# A helical minibinder for the UPF0125 protein N789_00520

A phenylalanine, bulky and aromatic, lies in a loop at an otherwise arginine-rich site on the UPF0125 protein N789_00520 from Xanthomonadaceae. This site was the target of a 90-residue minibinder. All structures and outcomes described here were computed, not measured, with each predicted complex judged at its interface.

Target sequence: MDAPRLRIEVVFALPDRAWHVPLDLPAGATVGEALAHADLDAKVPGWREATVALAIFSRPATSETVLHDGDRIELVRALRTDPKQARRERAGGKEKRRE

Starting binder: MTAKEAFDKIVKKVEKESKSDKDYYYMLERELKKLGKKYSLEEILDLIDELLEDMEKSEDMTSMAILIQTALDIFAKVFGPEFPIRFYEQ

The two are predicted to dock like this:
């Protein structure tokens, strides 16, 4: 018995551009299997290092999450935790040349 | 109403009313686009700063980070090139 096929999209977005990688997978496929299939290293350089979490339709997911037809897998990037704090730390936290 | 109060109301509404993850995402996108058009860029940037501060204190930083990134992506579309990139690590 053949499983139905899933139409999946993997998305990696930057403020000025985005990559959308469409996939066709058998039913029962997981997020981890989708990422392995997508050949992302060639299409989205540096995606593994930039990704800190996985989501489907902006809901948290893991590599073990089972996919459904039409799912939109998102590669979630690291955020700066405090832009105001980062500015203050640069100004005040520098090692002095000492001296 | 502040942008932060409006944002919080949108999230509560979408969480309560959505019927699937796909529905959640598109409801959130629609409501946040409206929010971005209603408030100034400066008010939206202040909102994002507040959300980042909330994330640092959150016991569920992953869920909060995902929400903030969704908002950033939507607001970047609303404001276009004026929208800053300072919220992302290199």

In the starting model, binder helix 2 lay against the target's Phe57 and Arg59, and helix 4 against its Ser58, Val76 and Arg77. The binder's C-terminal tail ran alongside target residues 77 to 80. Each design was made from, and compared with, the best so far, called the incumbent. Replacements always refer to the binder.

Design 1. Gln69Asn in helix 4 and Tyr88Phe in the tail were predicted to stabilize the complex. The shorter amide of Asn69 kept the hydrogen bond to the backbone of target Arg77, though it no longer packed against that residue. Phe88, lacking the hydroxyl, left target Pro15 but stayed against Arg77 and Leu79, a plausible setting for a nonpolar ring. Both replacements were carried forward, their separate contributions unknown.

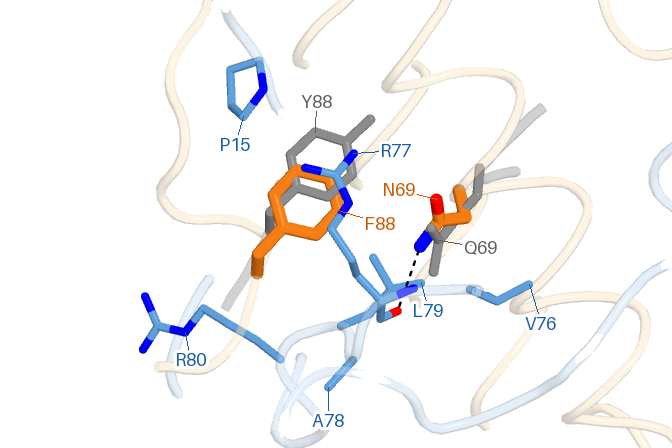
Gln69Asn and Tyr88Phe near target Pro15, Val76, Arg77 and Leu79, with old side chains gray, new ones orange and target residues blue. Only one of the repeated predictions is pictured each time, with dashes for its possible hydrogen bonds; the text goes by what most predictions agree on, which may be fewer bonds.

Design 2. Lys22Trp and Tyr25Gln, both in helix 2, ranked lower. Trp22 packed on target Phe57, as the lysine had. Gln25 hydrogen-bonded to target Ser58, Arg72 and Glu74 but lost the tyrosine's packing on Arg72. Added hydrogen bonds may bring little when the groups involved must first shed water.

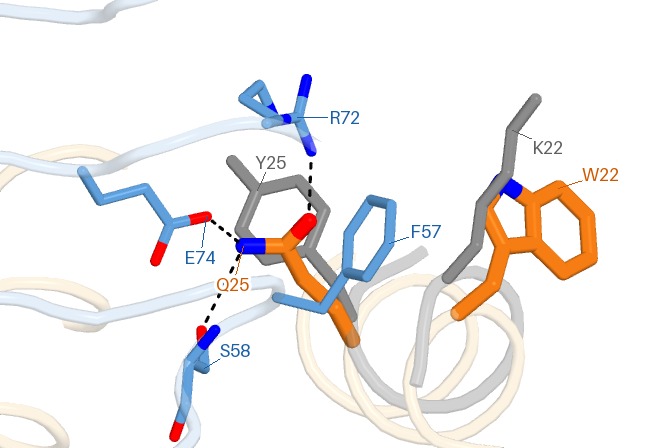
Lys22Trp and Tyr25Gln with target Phe57, Ser58, Arg72 and Glu74.

Design 3. Tyr24Phe in helix 2 and Asp73Ala in helix 4 left the ranking essentially unchanged. Phe24 stayed on target Arg59 but left Ser58, and Ala73 gave up a salt bridge to target Arg77. Neither the hydroxyl nor that bridge appeared essential, although opposing effects could have canceled. The incumbent was retained.

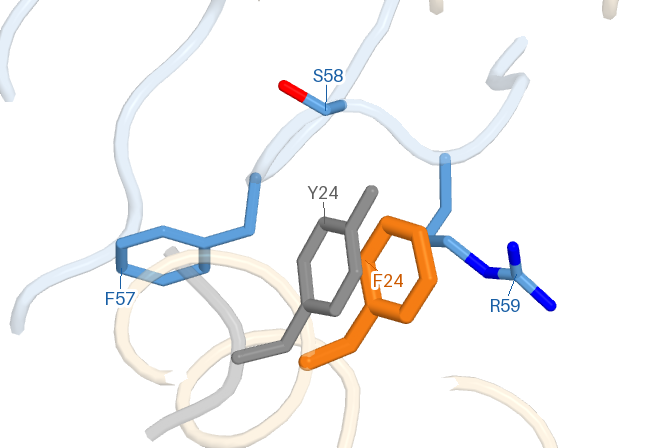
Tyr24Phe beside target Phe57, Ser58 and Arg59.

Design 4. Lys22Phe in helix 2, Asp49Val in helix 3 and Asp73Ala in helix 4 were disfavored by the calculation. Phe22 still met target Phe57, Val49 found new packing on target Ala86 and Arg87, and Ala73 again lost its salt bridge. The binder shifted, breaking its Asp21 salt bridge to target Arg59, its Tyr25 hydrogen bond to Arg72 and its Phe87 backbone bond to Arg80. These losses probably outweighed the new contacts.

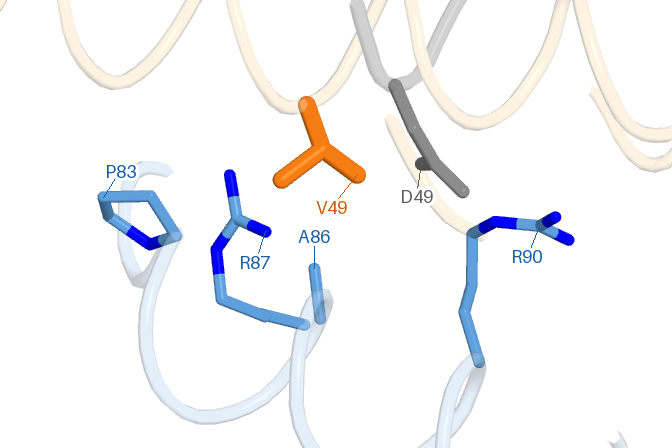
Asp49Val near target Pro83, Ala86, Arg87 and Arg90.

Design 5. With Tyr25Trp in helix 2 and Phe87Glu in the tail, the design was expected to be a weaker binder. Trp25 preserved the packing on target Phe57 and Arg72, but not the hydrogen bond to Arg72. Glu87 formed salt bridges with target Arg87 and Arg90, while the binder moved and its Phe88 left target Arg77 and Leu79. Charge pairing apparently did not repay that rearrangement.

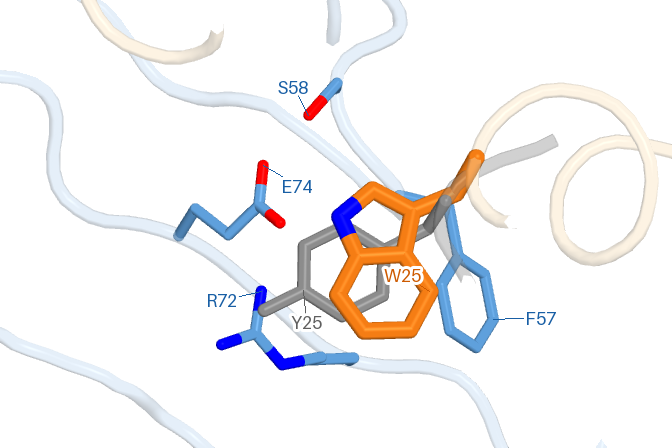
Tyr25Trp among target Phe57, Ser58, Arg72 and Glu74.

Design 6. Asp21Gly in helix 2 and Glu53Ile in helix 3 were computed to be unfavorable. Each removed a salt bridge, to target Arg59 and Arg87 respectively, and left only a glancing contact. Binder Tyr25 also lost its hold on target Arg72. Glycine offers no side chain for packing and tends to loosen helices, which may have contributed.

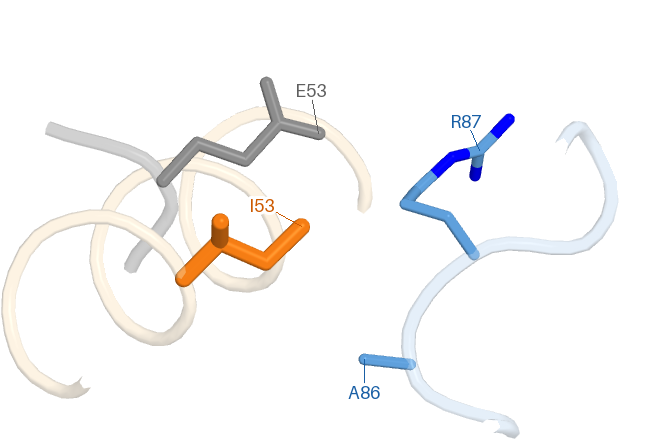
Glu53Ile beside target Ala86 and Arg87.

Design 7. Asp21Val and Tyr24Asp in helix 2 were predicted to destabilize the complex. Val21 packed on target Phe57 and Arg59 but could not form the salt bridge. Asp24, despite its complementary charge, scarcely reached Arg59, where the tyrosine had packed on both Ser58 and Arg59. Reach may have mattered more than charge at position 24.

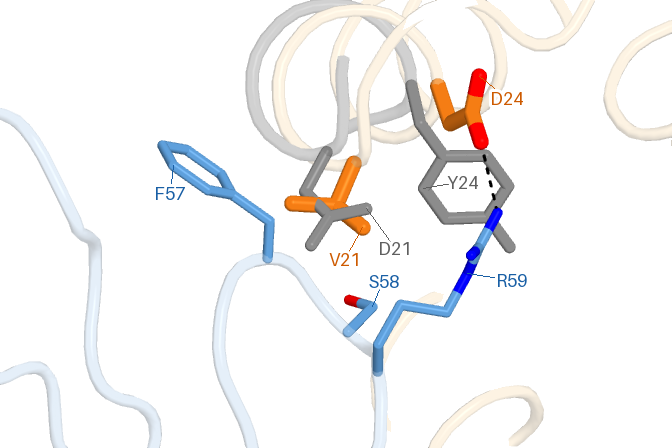
Asp21Val and Tyr24Asp facing target Phe57, Ser58 and Arg59.

Design 8. Ser63Asp and Ile68Tyr in helix 4 ranked below the incumbent. Position 63 only grazed target Pro60 in either form, and Tyr68 packed on target Leu79 as the isoleucine had. However, binder Phe88 lost Leu79, and binder Phe87 lost its backbone bond to target Arg80. The larger ring may have crowded the tail.

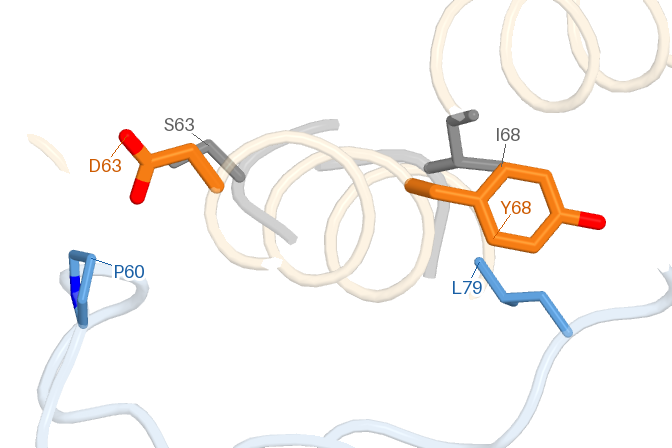
Ser63Asp and Ile68Tyr with target Pro60 and Leu79.

Design 9. The calculation disfavored Leu52His in helix 3 combined with Glu89Asp in the tail. The more polar His52 packed on target Pro83 instead of Leu79. Asp89 kept the backbone bond and packing with target Ala78, but the shorter side chain lost Leu79 and Arg80. Both replacements thus uncovered the hydrophobic Leu79, a likely cost.

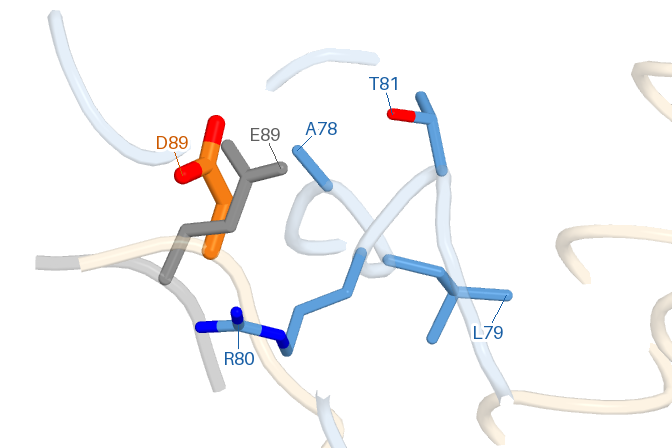
Glu89Asp alongside target Ala78, Leu79, Arg80 and Thr81.

Design 10. Asp21Lys in helix 2, Glu56Asp in helix 3 and Arg86Lys in the tail ranked about level with the incumbent and were not adopted. Lys21 forfeited the salt bridge to target Arg59 but packed on Ile56, Phe57 and Arg59. Asp56 withdrew from target Pro83, while Lys86 reached target Pro15. The tolerated charge reversal suggested that packing elsewhere, or by the long lysine itself, could offset the lost bridge.

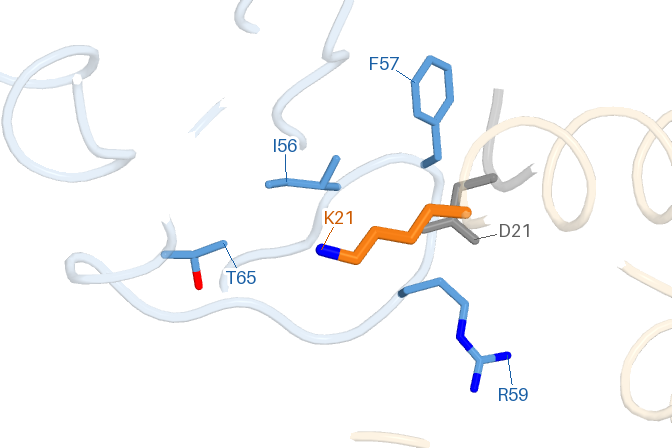
Asp21Lys near target Ile56, Phe57, Arg59 and Thr65.

Design 11. Ile68Gln and Leu72Ala in helix 4 were predicted to destabilize the complex severely. Gln68 exchanged packing on target Leu79 for a hydrogen bond to its backbone, while position 72 remained at the margin of that residue. The binder shifted, and its Met55 lost target Leu79, its Phe88 lost Arg77 and its Phe87 lost the bond to Arg80. Removing nonpolar bulk probably undermined the surface that held Leu79.

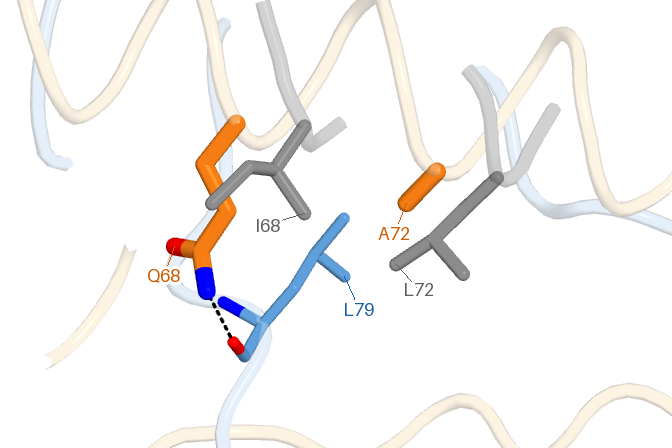
Ile68Gln and Leu72Ala around target Leu79.

Design 12. Asn69Met and Thr70His in helix 4 were computed to be unfavorable. Met69 packed more widely, on target Val76, Arg77 and Leu79, but gave up the hydrogen bond to the Arg77 backbone. His70 kept the bond to target Ser58 and added packing there. Binder Tyr24 lost Ser58, Tyr25 lost its packing on target Arg72, and the Phe87 bond to target Arg80 broke, suggesting that the extra bulk disturbed neighboring contacts.

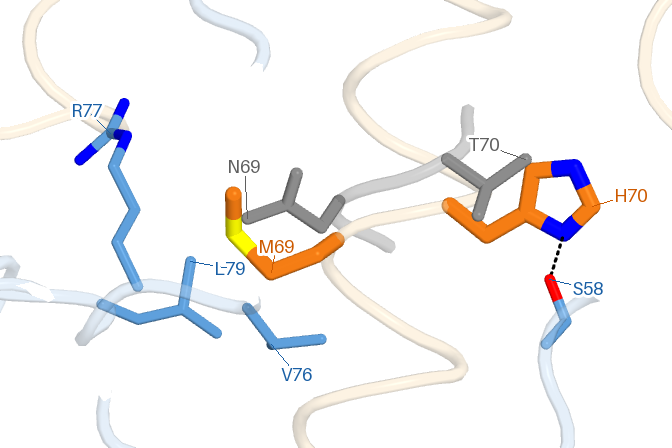
Asn69Met and Thr70His with target Ser58, Val76, Arg77 and Leu79.

Design 13. Tyr24Ile in helix 2 and the reversion Phe88Tyr in the tail ranked far lower. Ile24 kept target Arg59 and lost Ser58, much as Phe24 had without penalty. Tyr88 regained target Pro15 while keeping Arg77 and Leu79. These modest contact changes did not explain so large a decline.

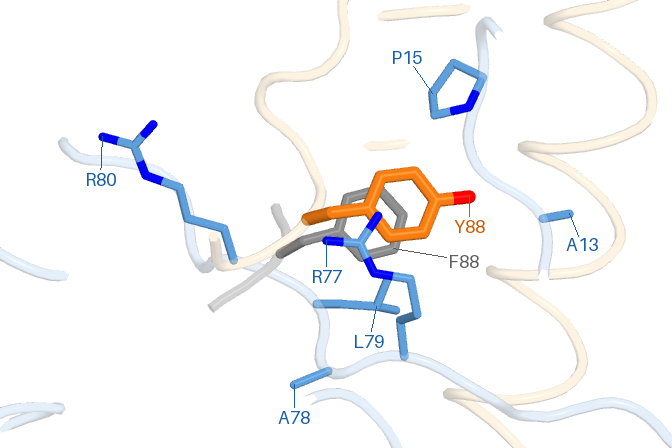
Phe88Tyr near target Pro15, Arg77, Leu79 and Arg80.

Design 14. Tyr24Arg in helix 2, Thr62Leu in helix 4 and Pro81Gly in the following loop were favored by the calculation. Arg24 packed on target Arg59 despite their like charges and hydrogen-bonded to the backbone of target Phe57. Leu62 packed on target Pro60, a suitable nonpolar partner, whereas the threonine had merely brushed Ala53. Gly81, like the proline, made no lasting target contact. All three entered the incumbent, with no way to apportion the gain.

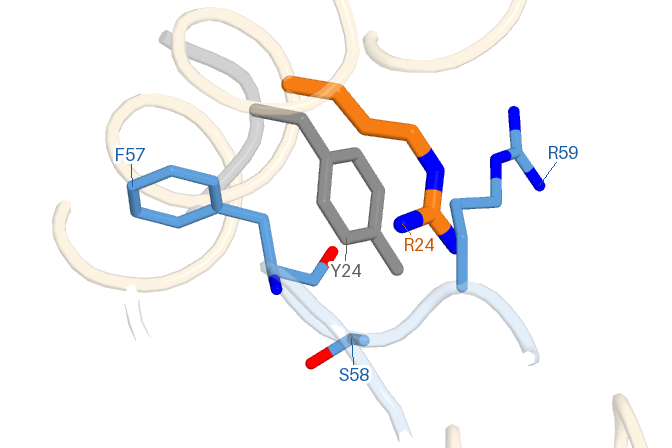
Tyr24Arg beside target Phe57, Ser58 and Arg59.

Design 15. Tyr26Arg in helix 2 and Asp73Glu in helix 4 gave a design expected to be a stronger binder. Asp73 had by now come to rest on target Ala13, and the longer glutamate kept that contact while adding a salt bridge to target Arg72. Arg26 gave up the tyrosine's packing on target Phe57 and placed a like charge near Arg72. The new bridge was therefore the more plausible source of the gain, though it was not tested alone. Both replacements were kept.

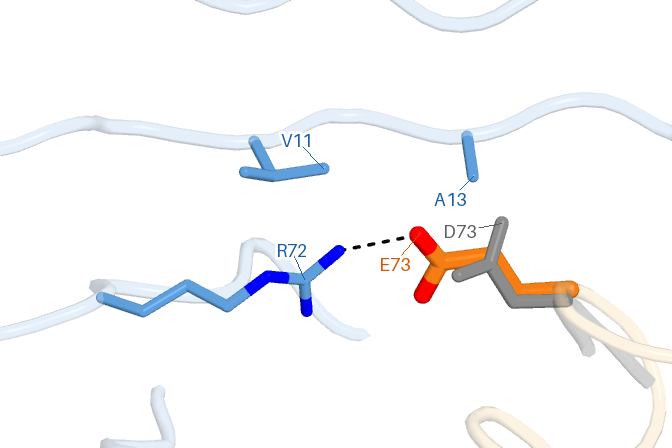
Asp73Glu with target Val11, Ala13 and Arg72.

Design 16. Arg86Glu, Phe88Tyr and Glu89Ile, all in the tail, ranked lower. Glu86 lost the hydrogen bond to target Arg80, and Tyr88 took over the backbone pairing with Arg80 from Phe87, abandoning target Pro15, Arg77 and Leu79. Ile89 moved from target Ala78 and Arg80 to Arg77. The binder had shifted, and its tail seemed to have slipped into a poorer register.

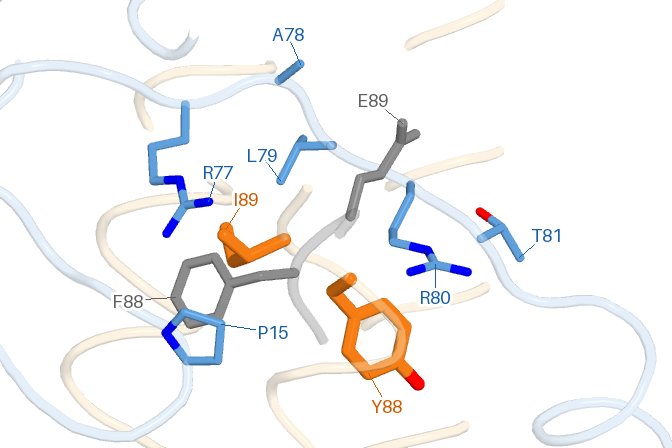
Phe88Tyr and Glu89Ile along target Pro15, Arg77, Ala78, Leu79 and Arg80.

Design 17. Arg24Asp in helix 2, Asn69Tyr in helix 4 and Pro84Leu in the tail were computed to be strongly unfavorable. Previously, Arg24 had packed on target Arg59, Asn69 had bonded to the Arg77 backbone and Pro84 had skimmed Pro15. The new model could not place the binder reliably, so its contacts could not be interpreted. A large ring in place of the compact amide was one possible cause.

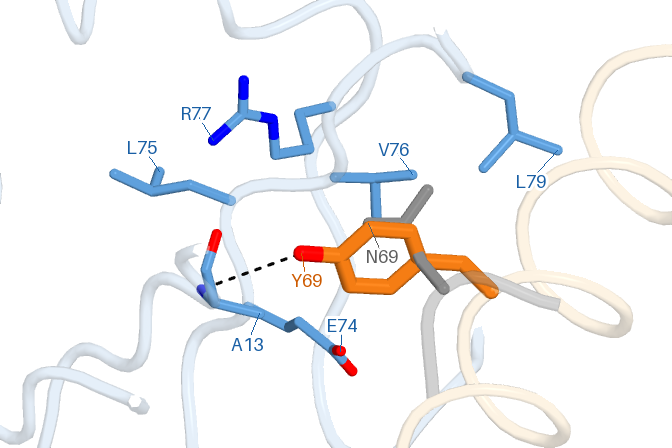
Asn69Tyr near target Glu74, Val76, Arg77 and Leu79.

Design 15 was the best overall. It ranked far above the starting binder and had a confidently predicted interface, carrying Tyr24Arg, Tyr26Arg, Thr62Leu, Gln69Asn, Asp73Glu, Pro81Gly and Tyr88Phe.

Final binder: MTAKEAFDKIVKKVEKESKSDKDRYRMLERELKKLGKKYSLEEILDLIDELLEDMEKSEDMLSMAILINTALEIFAKVFGGEFPIRFFEQ

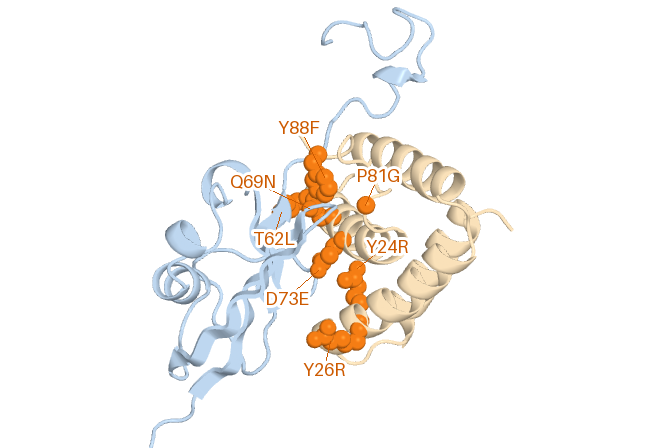
The final complex, with the target pale blue, the binder pale orange and side chains that differ from the start as orange spheres.

Because replacements were tested in groups, the preferences at individual positions remained inferences. The predictions favored nonpolar cover for target Leu79, supplied by binder Leu52, Met55, Ile68 and Phe88. They also favored a tail paired with the target backbone, Phe87 with Arg80 and Glu89 with Ala78. In helix 4, the preferred arrangement had aliphatic Leu62 and Ile66 against target Pro60, a compact amide at 69 bonding to the Arg77 backbone, Thr70 bonding to Ser58 and a glutamate at 73 reaching Arg72. In helix 2, it had tyrosine at 25 against target Phe57 and Arg72, with a long or aromatic side chain at 24 on Arg59.

The calculations disfavored designs with polar residues at 52 or 68, bulky ones at 68 to 70, glycine or valine at 21, aspartate or isoleucine at 24, or a displaced tail. Although the site was rich in arginine, adding negative charge was not enough: the favored designs added contacts while preserving the packing on target Leu79 and the backbone hydrogen bonds around it.